Designing a minibinder against MinC

The site on MinC, a probable septum site-determining protein from Desulfobulbaceae, poses a mixed chemical problem. Exposed aromatic rings need nonpolar cover, yet they lie among arginines and glutamates that need water or polar partners. A binder has to serve both across a surface of helices, strands and loops.

Target sequence, possibly one domain of the protein: MQEPFDLKGSSFTILMLSLRESNIETIATRLAKKVRQAPSFFRNAPVVLDFGHLPEPDQIDISKLLDLVREREFIPVGITNCTEDQQKQAETIDLAVLTTRGSGRVQEEKPEAKQEEKRPDTDTIKPEPEPIVHTSPAATVITEPIRSGQRIVVEQGDLIVLASVGSGAEVTAAGNIHVYGALRGRAFAGNTGNSQARIFCQQLEAELVAVAGIYLVNEKFPDSLRSQPVHIQLQTKRIRITPL

Starting binder, 94 residues in three helices: GDDDDDEEAEKDRLGALLRYAFGGLLDFYKLARRGGYMSKKDIRKVMKKLLRAELKRNGFADKLSEAEIEAIIDMIEESAELQLEEAKEEAEAQ

This is the structural model for those sequences.
């Protein structure tokens, strides 16, 4: 019997309107200017209203703010960093109250930096390898094709895809990425700066590959390696593609 | 009429595509900034190229002006830099 639905967790990038001013007319003027710069981008855009940077959050009129946002064709879906009174007001009008800290509720993926123990002051740059390596979690395994419009982010460890990654699809991992199939979309390995991460695929048809922020676009792939089994690594600050 | 309905649906598809692309480019920007091997100028250049490729793939190659593309890239960069700065501050506060 086929189930009528599935419940699953997913991540989406949603605009967050972070307010620094309580005056609705000022917000309206500045928002109109912003929307004119990229009208197509803002059309029917879901938005979360963020009150965390207001000097006096209670001064803003939420009802007027919502009217303004809807007039500009945004779809307000929630609020965050609000007062207890604002939370209660949001609940009476069925507006979600979101938490932005470390839970990934409004972020596209898990937003947390992968610092498993250590010194937070290592946040600067890592041009040289650290002497201590923390253990990594088990690999994330996906057995179904990753299709156009899907975006997978593995925040710790490796990603293993036992299928193809389609055009317009995107896979990201802190560690290595294995695609036992065609890689047609985009792959970003070593997204935490791990220059030792590698990408493996059975057919190199990617739009772009990257390791630790160094990238190579499709137009620059060696012709002899197109559609071939390869592994991709960073060597001397350049992407190197090698046959398997 | 029917032409107006089709045009509105096309606009909605473009908006959704742009917001999807925004997420992927945001991740790319943050990755490239953490790697430290690319200047902000080069990161922006690649982001524009990727955005144009996405538009072309979906039949929207000529639907955005250069000014609109620049504005979207500016928003991505601003959002990414804020997120990177917040992550840095949280790590230092620990």
């Amino acid at each position: 019997m086929q189930e009528p639905f599935d419940l699953k967790g997913s991540s989406f990038t949603i605009l967050m309107l972070s307010l620094r001013e309580s005056n609705i007319e000022t917000i309206a003027t500045r928002l109109a200017k912003k929307v004119r710069q990229a009208p197509s981008f803002f059309r029917n855009a879901p938005v979360v209203l963020d009150f965390g940077h207001l000097p006096e959050p209670d001064q803003i009129d939420i009802s007027k703010l919502l009217d303004l946002v809807r007039e500009r064709e945004f779809i307000p879906v929630g609020i965050t960093n609000c007062t207890e009174d604002q939370q209660k007001q949001a609940e009476t009008i069925d507006l979600a109250v979101l938490t932005t800290r470390g839970s990934g509720r409004v972020q596209e993926e898990k937003p947390e930096a992968k610092q498993e123990e250590k010194r937070p002051d290592t946040d600067t740059i890592k041009p040289e390898p650290e002497p201590i390596v923390h253990t990594s979690p088990a690999a994330t395994v996906i057995t179904e094709p990753i299709r156009s419009g899907q975006r997978i982010v593995v925040e710790q460890g490796d990603l293993i895809v036992l299928a193809s990654v389609g055009s317009g699809a995107e896979v990201t991992a802190a560690g290595n990425i294995h695609v036992y199939g065609a890689l047609r979309g985009r792959a970003f390995a070593g997204n935490t700066g791990n220059s030792q991460a590698r990408i493996f695929c059975q057919q190199l048809e990617a739009e772009l590959v990257a390791v630790a922020g160094i990238y190579l676009v499709n137009e620059k792939f060696p012709d002899s390696l197109r559609s071939q089994p390869v592994h991709i690594q960073l060597q001397t600050k350049r992407i190197r593609i090698t046959p398997l | 009429g029917d032409d107006d309905d089709d045009e509105e649906a096309e606009k909605d598809r473009l908006g959704a595509l742009l917001r999807y692309a925004f997420g992927g480019l945001l991740d790319f920007y943050k990755l490239a900034r953490r790697g430290g091997y690319m200047s902000k100028k080069d990161i922006r250049k690649v982001m524009k190229k990727l955005l144009r490729a996405e538009l072309k793939r979906n039949g929207f190659a000529d639907k955005l002006s250069e000014a609109e593309i620049e504005a979207i890239i500016d928003m991505i960069e601003e959002s990414a830099e804020l997120q990177l700065e917040e992550a840095k501050e949280e790590a230092e506060a620990q």

Every structure and binding outcome here comes from computation rather than experiment.

Initially, the binder's first and third helices share the target's Phe41, while its first and second helices and their connecting loop meet the target's Phe188, Leu208 and Tyr215. Each mutant is made from the running best and compared with it. All edits are in the binder.

1. For binding to the target, the combination of Lys11Trp, Ala71Arg and Glu92Asn is predicted to be highly detrimental. Originally, Lys11 in helix 1 lies against the target's Arg43, Ala71 in helix 3 rests on the target's Gln37, and Glu92 has no lasting partner. The mutant cannot be placed reliably on the target, so its contacts are unknown. Crowding by tryptophan or arginine is a plausible cause, and the starting design stays.

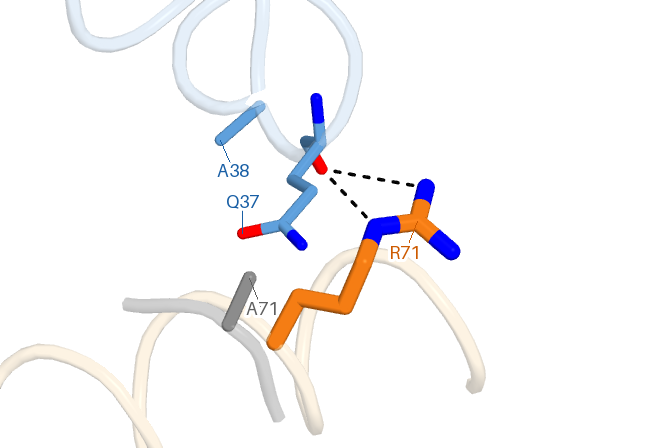
Ala71Arg beside the target's Gln37 and Ala38, with the old side chain gray, the new one orange and target residues blue, as in all close-ups. Dashes in these pictures mark polar contacts in a single prediction; some don't hold up in repeat predictions, and the text doesn't count them.

2. Following Glu54Asp, the target is expected to be bound better than by the running best. Both acids form a salt bridge from helix 2 to the target's Arg186, and aspartate also sits near the target's like-charged Glu207. The shorter side chain may hold the bridge with less loss of freedom, though the contacts alone do not explain the gain. This mutant becomes the running best.

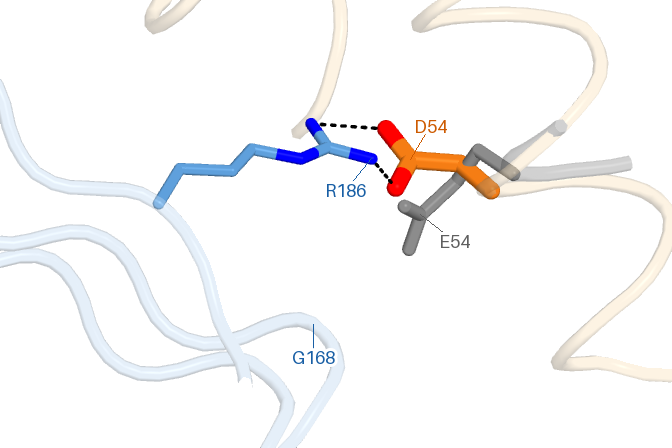
Glu54Asp with the target's Gly168 and Arg186.

3. Our calculations indicate that Asp12Asn, Leu31Ala and Met38Ser together favor complex formation. Asn12 gives up a salt bridge to the target's Arg43 but keeps a hydrogen bond to its Asn44. Ala31 withdraws from the target's Phe188 and only grazes its Asn191, while Ser38, in the loop, adds a hydrogen bond to the target's Tyr215. The binder's Phe28 now reaches the target's Leu208 and Tyr215, and the binder's Ala32 also meets that tyrosine, although helix 2 loses some packing. Smaller side chains may let helix 1 settle closer. All three edits carry forward.

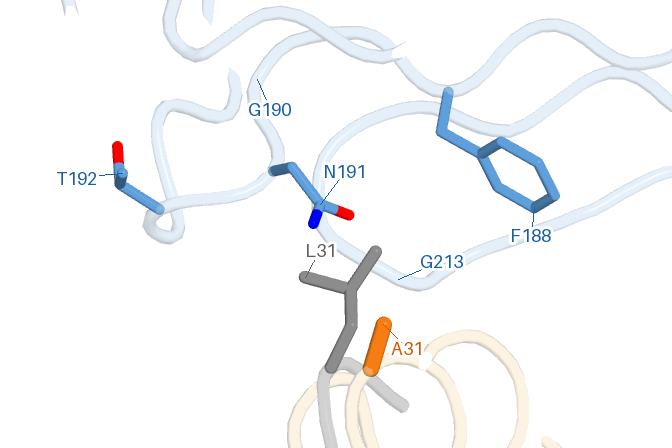
Leu31Ala with the target's Phe188, Asn191 and Gly213.

4. For binding, Leu18Ala with Leu64Met and Glu90Asp is computed to be neutral. Ala18 still touches the target's Phe41 but no longer its Ser40. Position 64 only brushes that serine either way, and position 90 has no steady partner. New hydrogen bonds from the binder's Asn12 and Glu68 may offset the lost packing. The running best is unchanged.

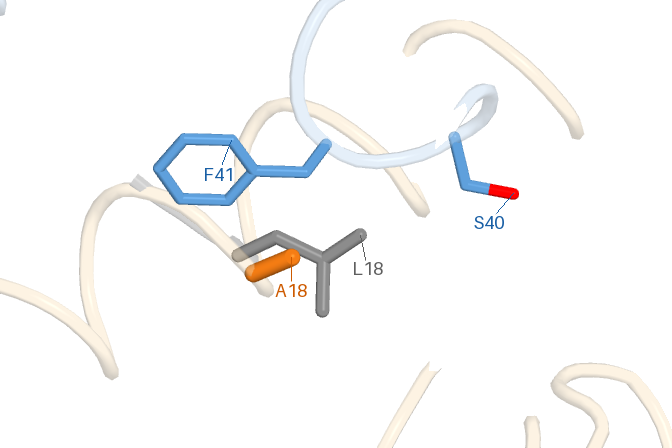
Leu18Ala with the target's Ser40 and Phe41.

5. Following Glu8Leu, Leu26Met, Asp42Asn and Glu90Lys, the target is predicted to be bound about as well as by the running best. Leu8 forfeits a salt bridge to the target's Arg43, while the other positions have little or no target contact before or after. That bridge appears dispensable, perhaps because water competes for exposed charges. None of the edits is kept.

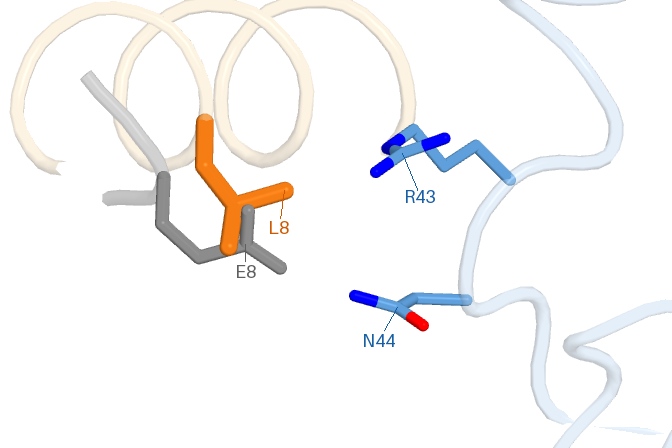
Glu8Leu with the target's Arg43 and Asn44.

6. Our calculations indicate that Gly23Arg, Leu50Asp and Ala53Leu strongly disfavor complex formation. In helix 2, Leu50 packs against the target's Arg186 and hydrogen-bonds to it through the backbone. Asp50 loses both interactions and puts a negative charge near the target's Glu207. Arg23 gains contact with the target's Thr13, while Leu53 loses alanine's faint touch on the target's Arg186. Trading packing for repulsion at position 50 is a likely cause, though it is not isolated. The mutant is dropped.

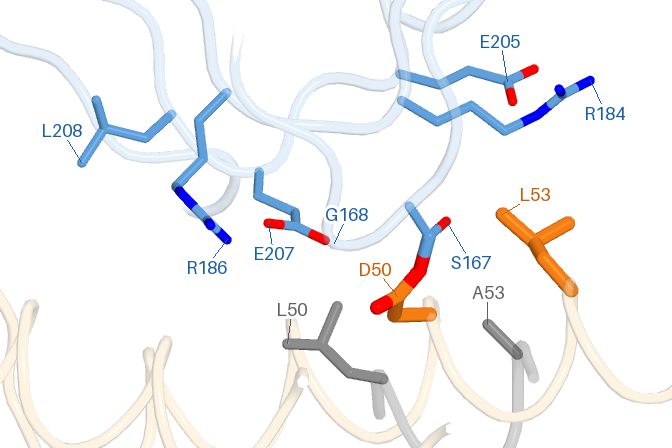
Leu50Asp and Ala53Leu near the target's Arg186, Glu207 and Leu208.

7. For binding, the set Lys11Arg, Asn12Glu, Gly15Ala and Arg57Lys is predicted to be detrimental. Arg11 holds its positive charge near the target's Arg43, Glu12 loses the hydrogen bond to the target's Asn44, and Ala15 makes only glancing contacts. Lys57 keeps the salt bridge to the target's Glu207 and contact with its Ser167, but no longer covers its Gly168. Any of these changes could contribute, and the running best stands.

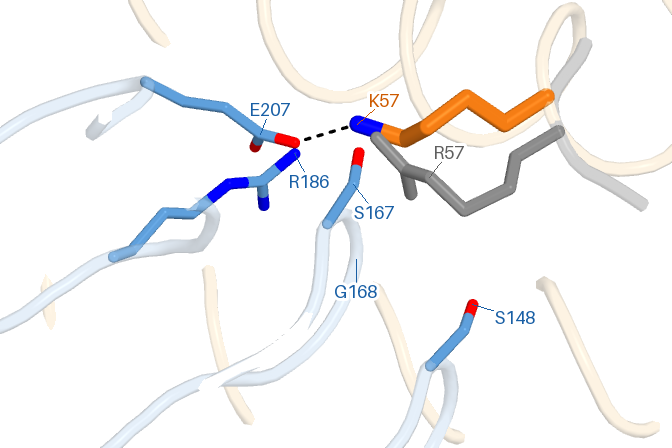
Arg57Lys with the target's Ser167, Gly168, Arg186 and Glu207.

8. Following Leu26Phe and Gly35Leu, the target is expected to be bound about as well as by the running best. Position 26 stays clear of the target. At the end of helix 1, Gly35 skims the target's Ala212 and Gly213, and leucine skims only the alanine. The added bulk apparently finds no pocket to fill, and neither edit is retained.

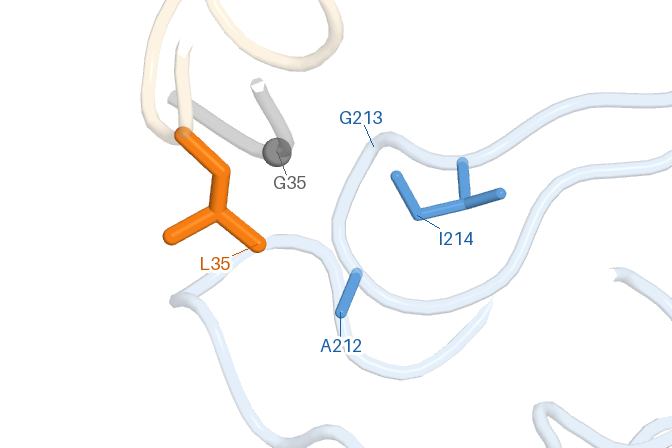
Gly35Leu with the target's Ala212, Gly213 and Ile214.

9. Our calculations indicate that Leu64Asp and Glu90Val are neutral toward complex formation. Asp64, in a loop, loses a marginal contact with the target's Ser40, and Val90 has no steady partner. The binder's Glu68 shifts from the target's Pro39 to its Ala38 and hydrogen-bonds to nearby backbone. This edge seems adaptable, and the running best remains.

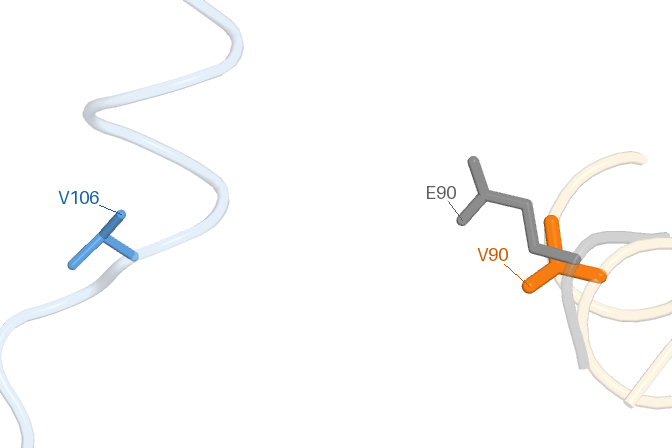
Glu90Val with the target's Val106.

10. For binding, Arg19Gln with Leu51Ile is predicted to be neutral. From helix 1, glutamine reproduces arginine's hydrogen bonds to the backbone of the target's Phe41 and Arg43, though it loses contact with the target's Pro46. Position 51 has no steady target contact in either form. A positive charge at position 19 thus seems unnecessary. The edits are left behind.

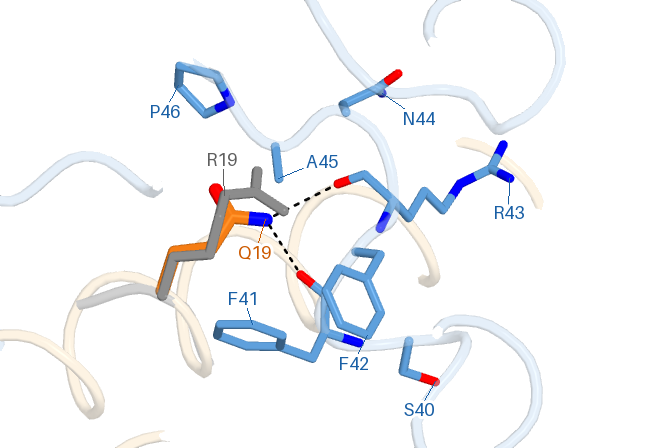
Arg19Gln with the target's Phe41, Arg43, Ala45 and Pro46.

11. Following Ser38Leu and Glu68Phe, the target is predicted to be bound far worse than by the running best. Leu38 packs against the target's Ile214 and Tyr215 but cannot make serine's hydrogen bond. The binder's Phe28 loses the target's Leu208, and the binder's Ala32 leaves the target's Tyr215. Phe68 moves from the target's Pro39 to its Ala38. Bulk at position 38 may undo the fit seen in mutant 3, though Phe68 could share the blame. Neither edit is kept.

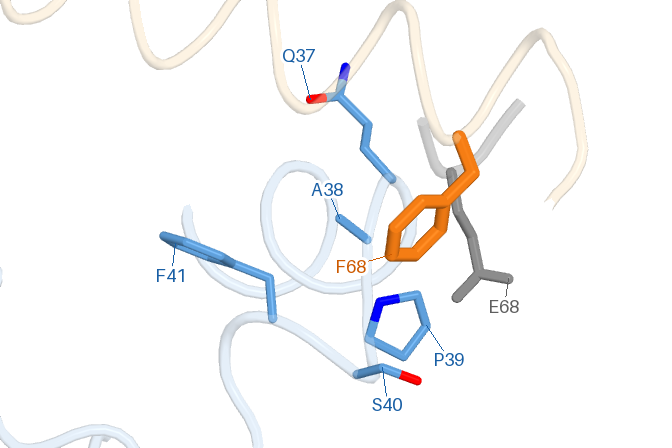
Glu68Phe with the target's Ala38, Pro39 and Ser40.

12. Our calculations indicate that Arg19Leu, Ala53Leu, Glu68Ile and Glu90Gly are together neutral toward complex formation. Leu19 gives up the hydrogen bonds to the target backbone and lies against the target's Thr13, Leu15 and Pro46, so nonpolar contact may substitute. Leu53 meets the target's Glu207, while Ile68 and Gly90 have no steady partners. Leucine's tolerance at position 53 points toward Asp50 or Arg23 as the trouble in mutant 6. The running best holds.

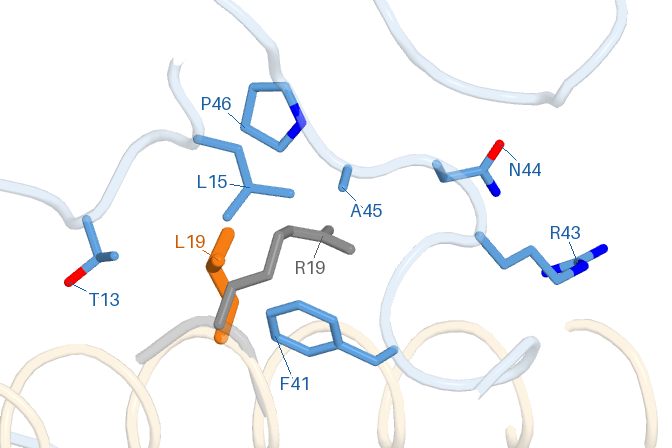
Arg19Leu with the target's Thr13, Leu15, Phe41 and Pro46.

13. For binding, Lys11Arg alone is computed to be neutral. Lysine packs against the target's Arg43, whereas arginine merely brings a like charge close to it. This edit is therefore unlikely to explain mutant 7 by itself, and it is not adopted.

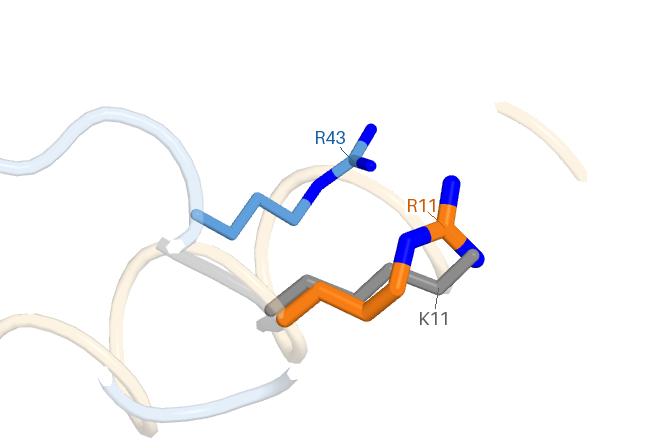
Lys11Arg with the target's Arg43.

14. Following Gly15Ala and Gly35Ala, the target is expected to be bound better than by the running best. Ala15 lightly touches the target's Ser40 and Arg43. Ala35 sits against the target's Gly213, which glycine only skims and leucine misses. The binder's Asn12 and Glu90 gain polar contacts with the target's Arg43 and Arg101, respectively. Alanine may both steady helix 1 and fill shallow gaps, which shifts suspicion in mutant 7 toward Glu12 or Lys57. Both edits carry forward.

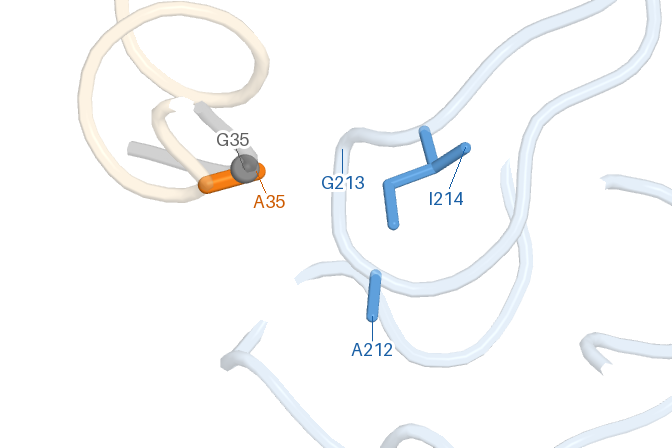
Gly35Ala with the target's Ala212, Gly213 and Ile214.

15. Our calculations indicate that Gly23Val, Tyr37Glu, Lys40Pro and Asp42Glu favor complex formation. Val23 turns glycine's faint contacts with the target's Thr13 and Arg151 into packing. In the loop, Glu37 keeps tyrosine's contacts with the target's Ile214 and Lys237 and adds a salt bridge to the lysine. Positions 40 and 42, early in helix 2, have little or no target contact either way. Elsewhere, the binder's Glu86 pairs with the target's Arg20, while the binder's Glu90 loses its bridge. Val23 and Glu37 are the likeliest contributors, and all four edits join the running best.

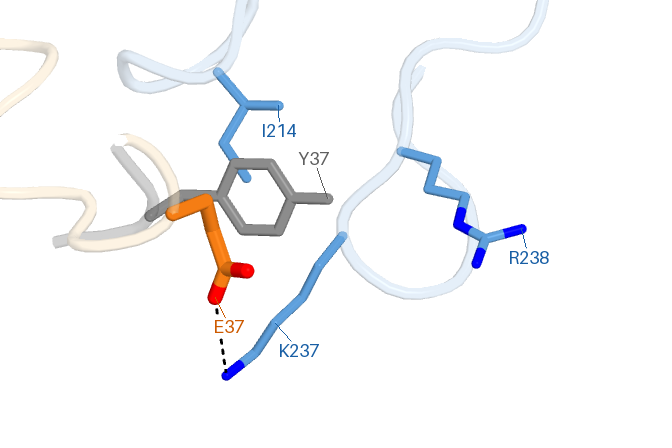
Tyr37Glu with the target's Ile214, Lys237 and Arg238.

16. For binding, Asn12Asp with Ile72Val and Glu86Met is predicted to be neutral. Asp12 exchanges hydrogen bonds to the target's Arg43 and Asn44 for a salt bridge to the arginine. Val72 still meets the target's Phe41, and Met86 trades the bridge to the target's Arg20 for contact with its His53. These look like roughly even exchanges, and the running best is retained.

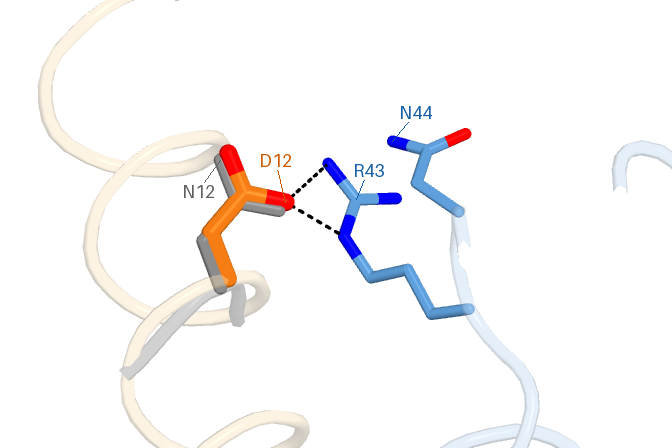
Asn12Asp with the target's Arg43 and Asn44.

17. Following Lys11Glu, Phe28Leu and Ala32Lys, the target is predicted to be bound far worse than by the running best. Glu11 replaces repulsion from the target's Arg43 with a salt bridge, although the binder's Glu8 loses its own. Leu28 keeps the target's Tyr215 but loses its Phe188 and Leu208. Lys32 touches that tyrosine as alanine does, yet the binder's Ser38 is parted from it. Disruption of this aromatic patch probably outweighs the new charge pair, and the mutant is dropped.

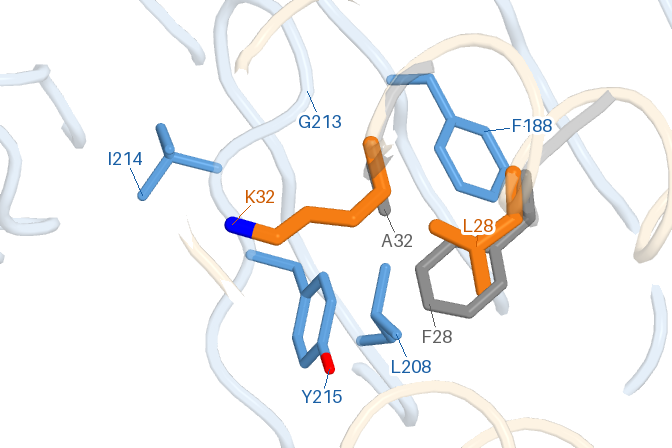
Phe28Leu and Ala32Lys with the target's Phe188, Leu208 and Tyr215.

The overall best is mutant 15, which also carries the edits of mutants 2, 3 and 14. It has a confidently modelled interface and is predicted to bind far better than the starting design.

Final sequence: GDDDDDEEAEKNRLAALLRYAFVGLLDFYKAARRAGESSPKEIRKVMKKLLRADLKRNGFADKLSEAEIEAIIDMIEESAELQLEEAKEEAEAQ

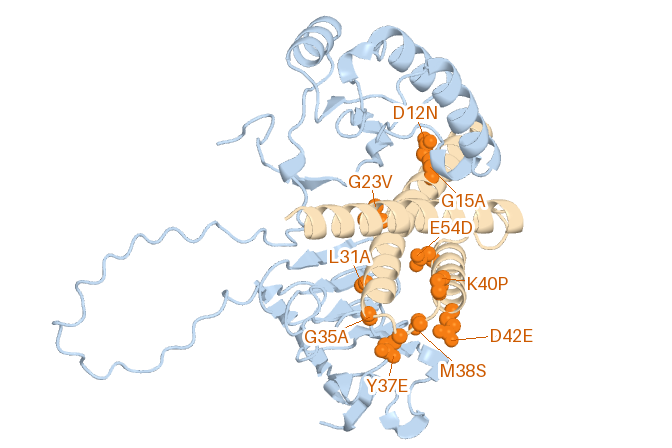
The final complex, with the target pale blue, the binder pale orange and side chains that differ from the start shown as orange spheres.

The predictions favor a close fit around the target's Phe188, Leu208 and Tyr215, with the binder supplying an aromatic Phe28, a small hydrogen-bonding Ser38 and alanines at 31, 32 and 35. Around the target's Arg186 and Glu207, they favor a nonpolar Leu50, a short acidic Asp54 and Arg57. The target's Phe41 stays covered by the binder's Leu18, Phe22, Ile72 and Met75, with some tolerance for smaller side chains at 18 and 72. The favored design also places Ala15 by the target's Ser40, Val23 against its Thr13 and Arg151, and Glu37 beside its Lys237. Binder positions 8, 19, 64 and 90 appear permissive.

The predictions argue against an acid at binder position 50, bulk at 32 or 38, a smaller residue at 28, and large replacements at 11 and 71 together. Apart from Asp54, these preferences are inferred from edits made in groups.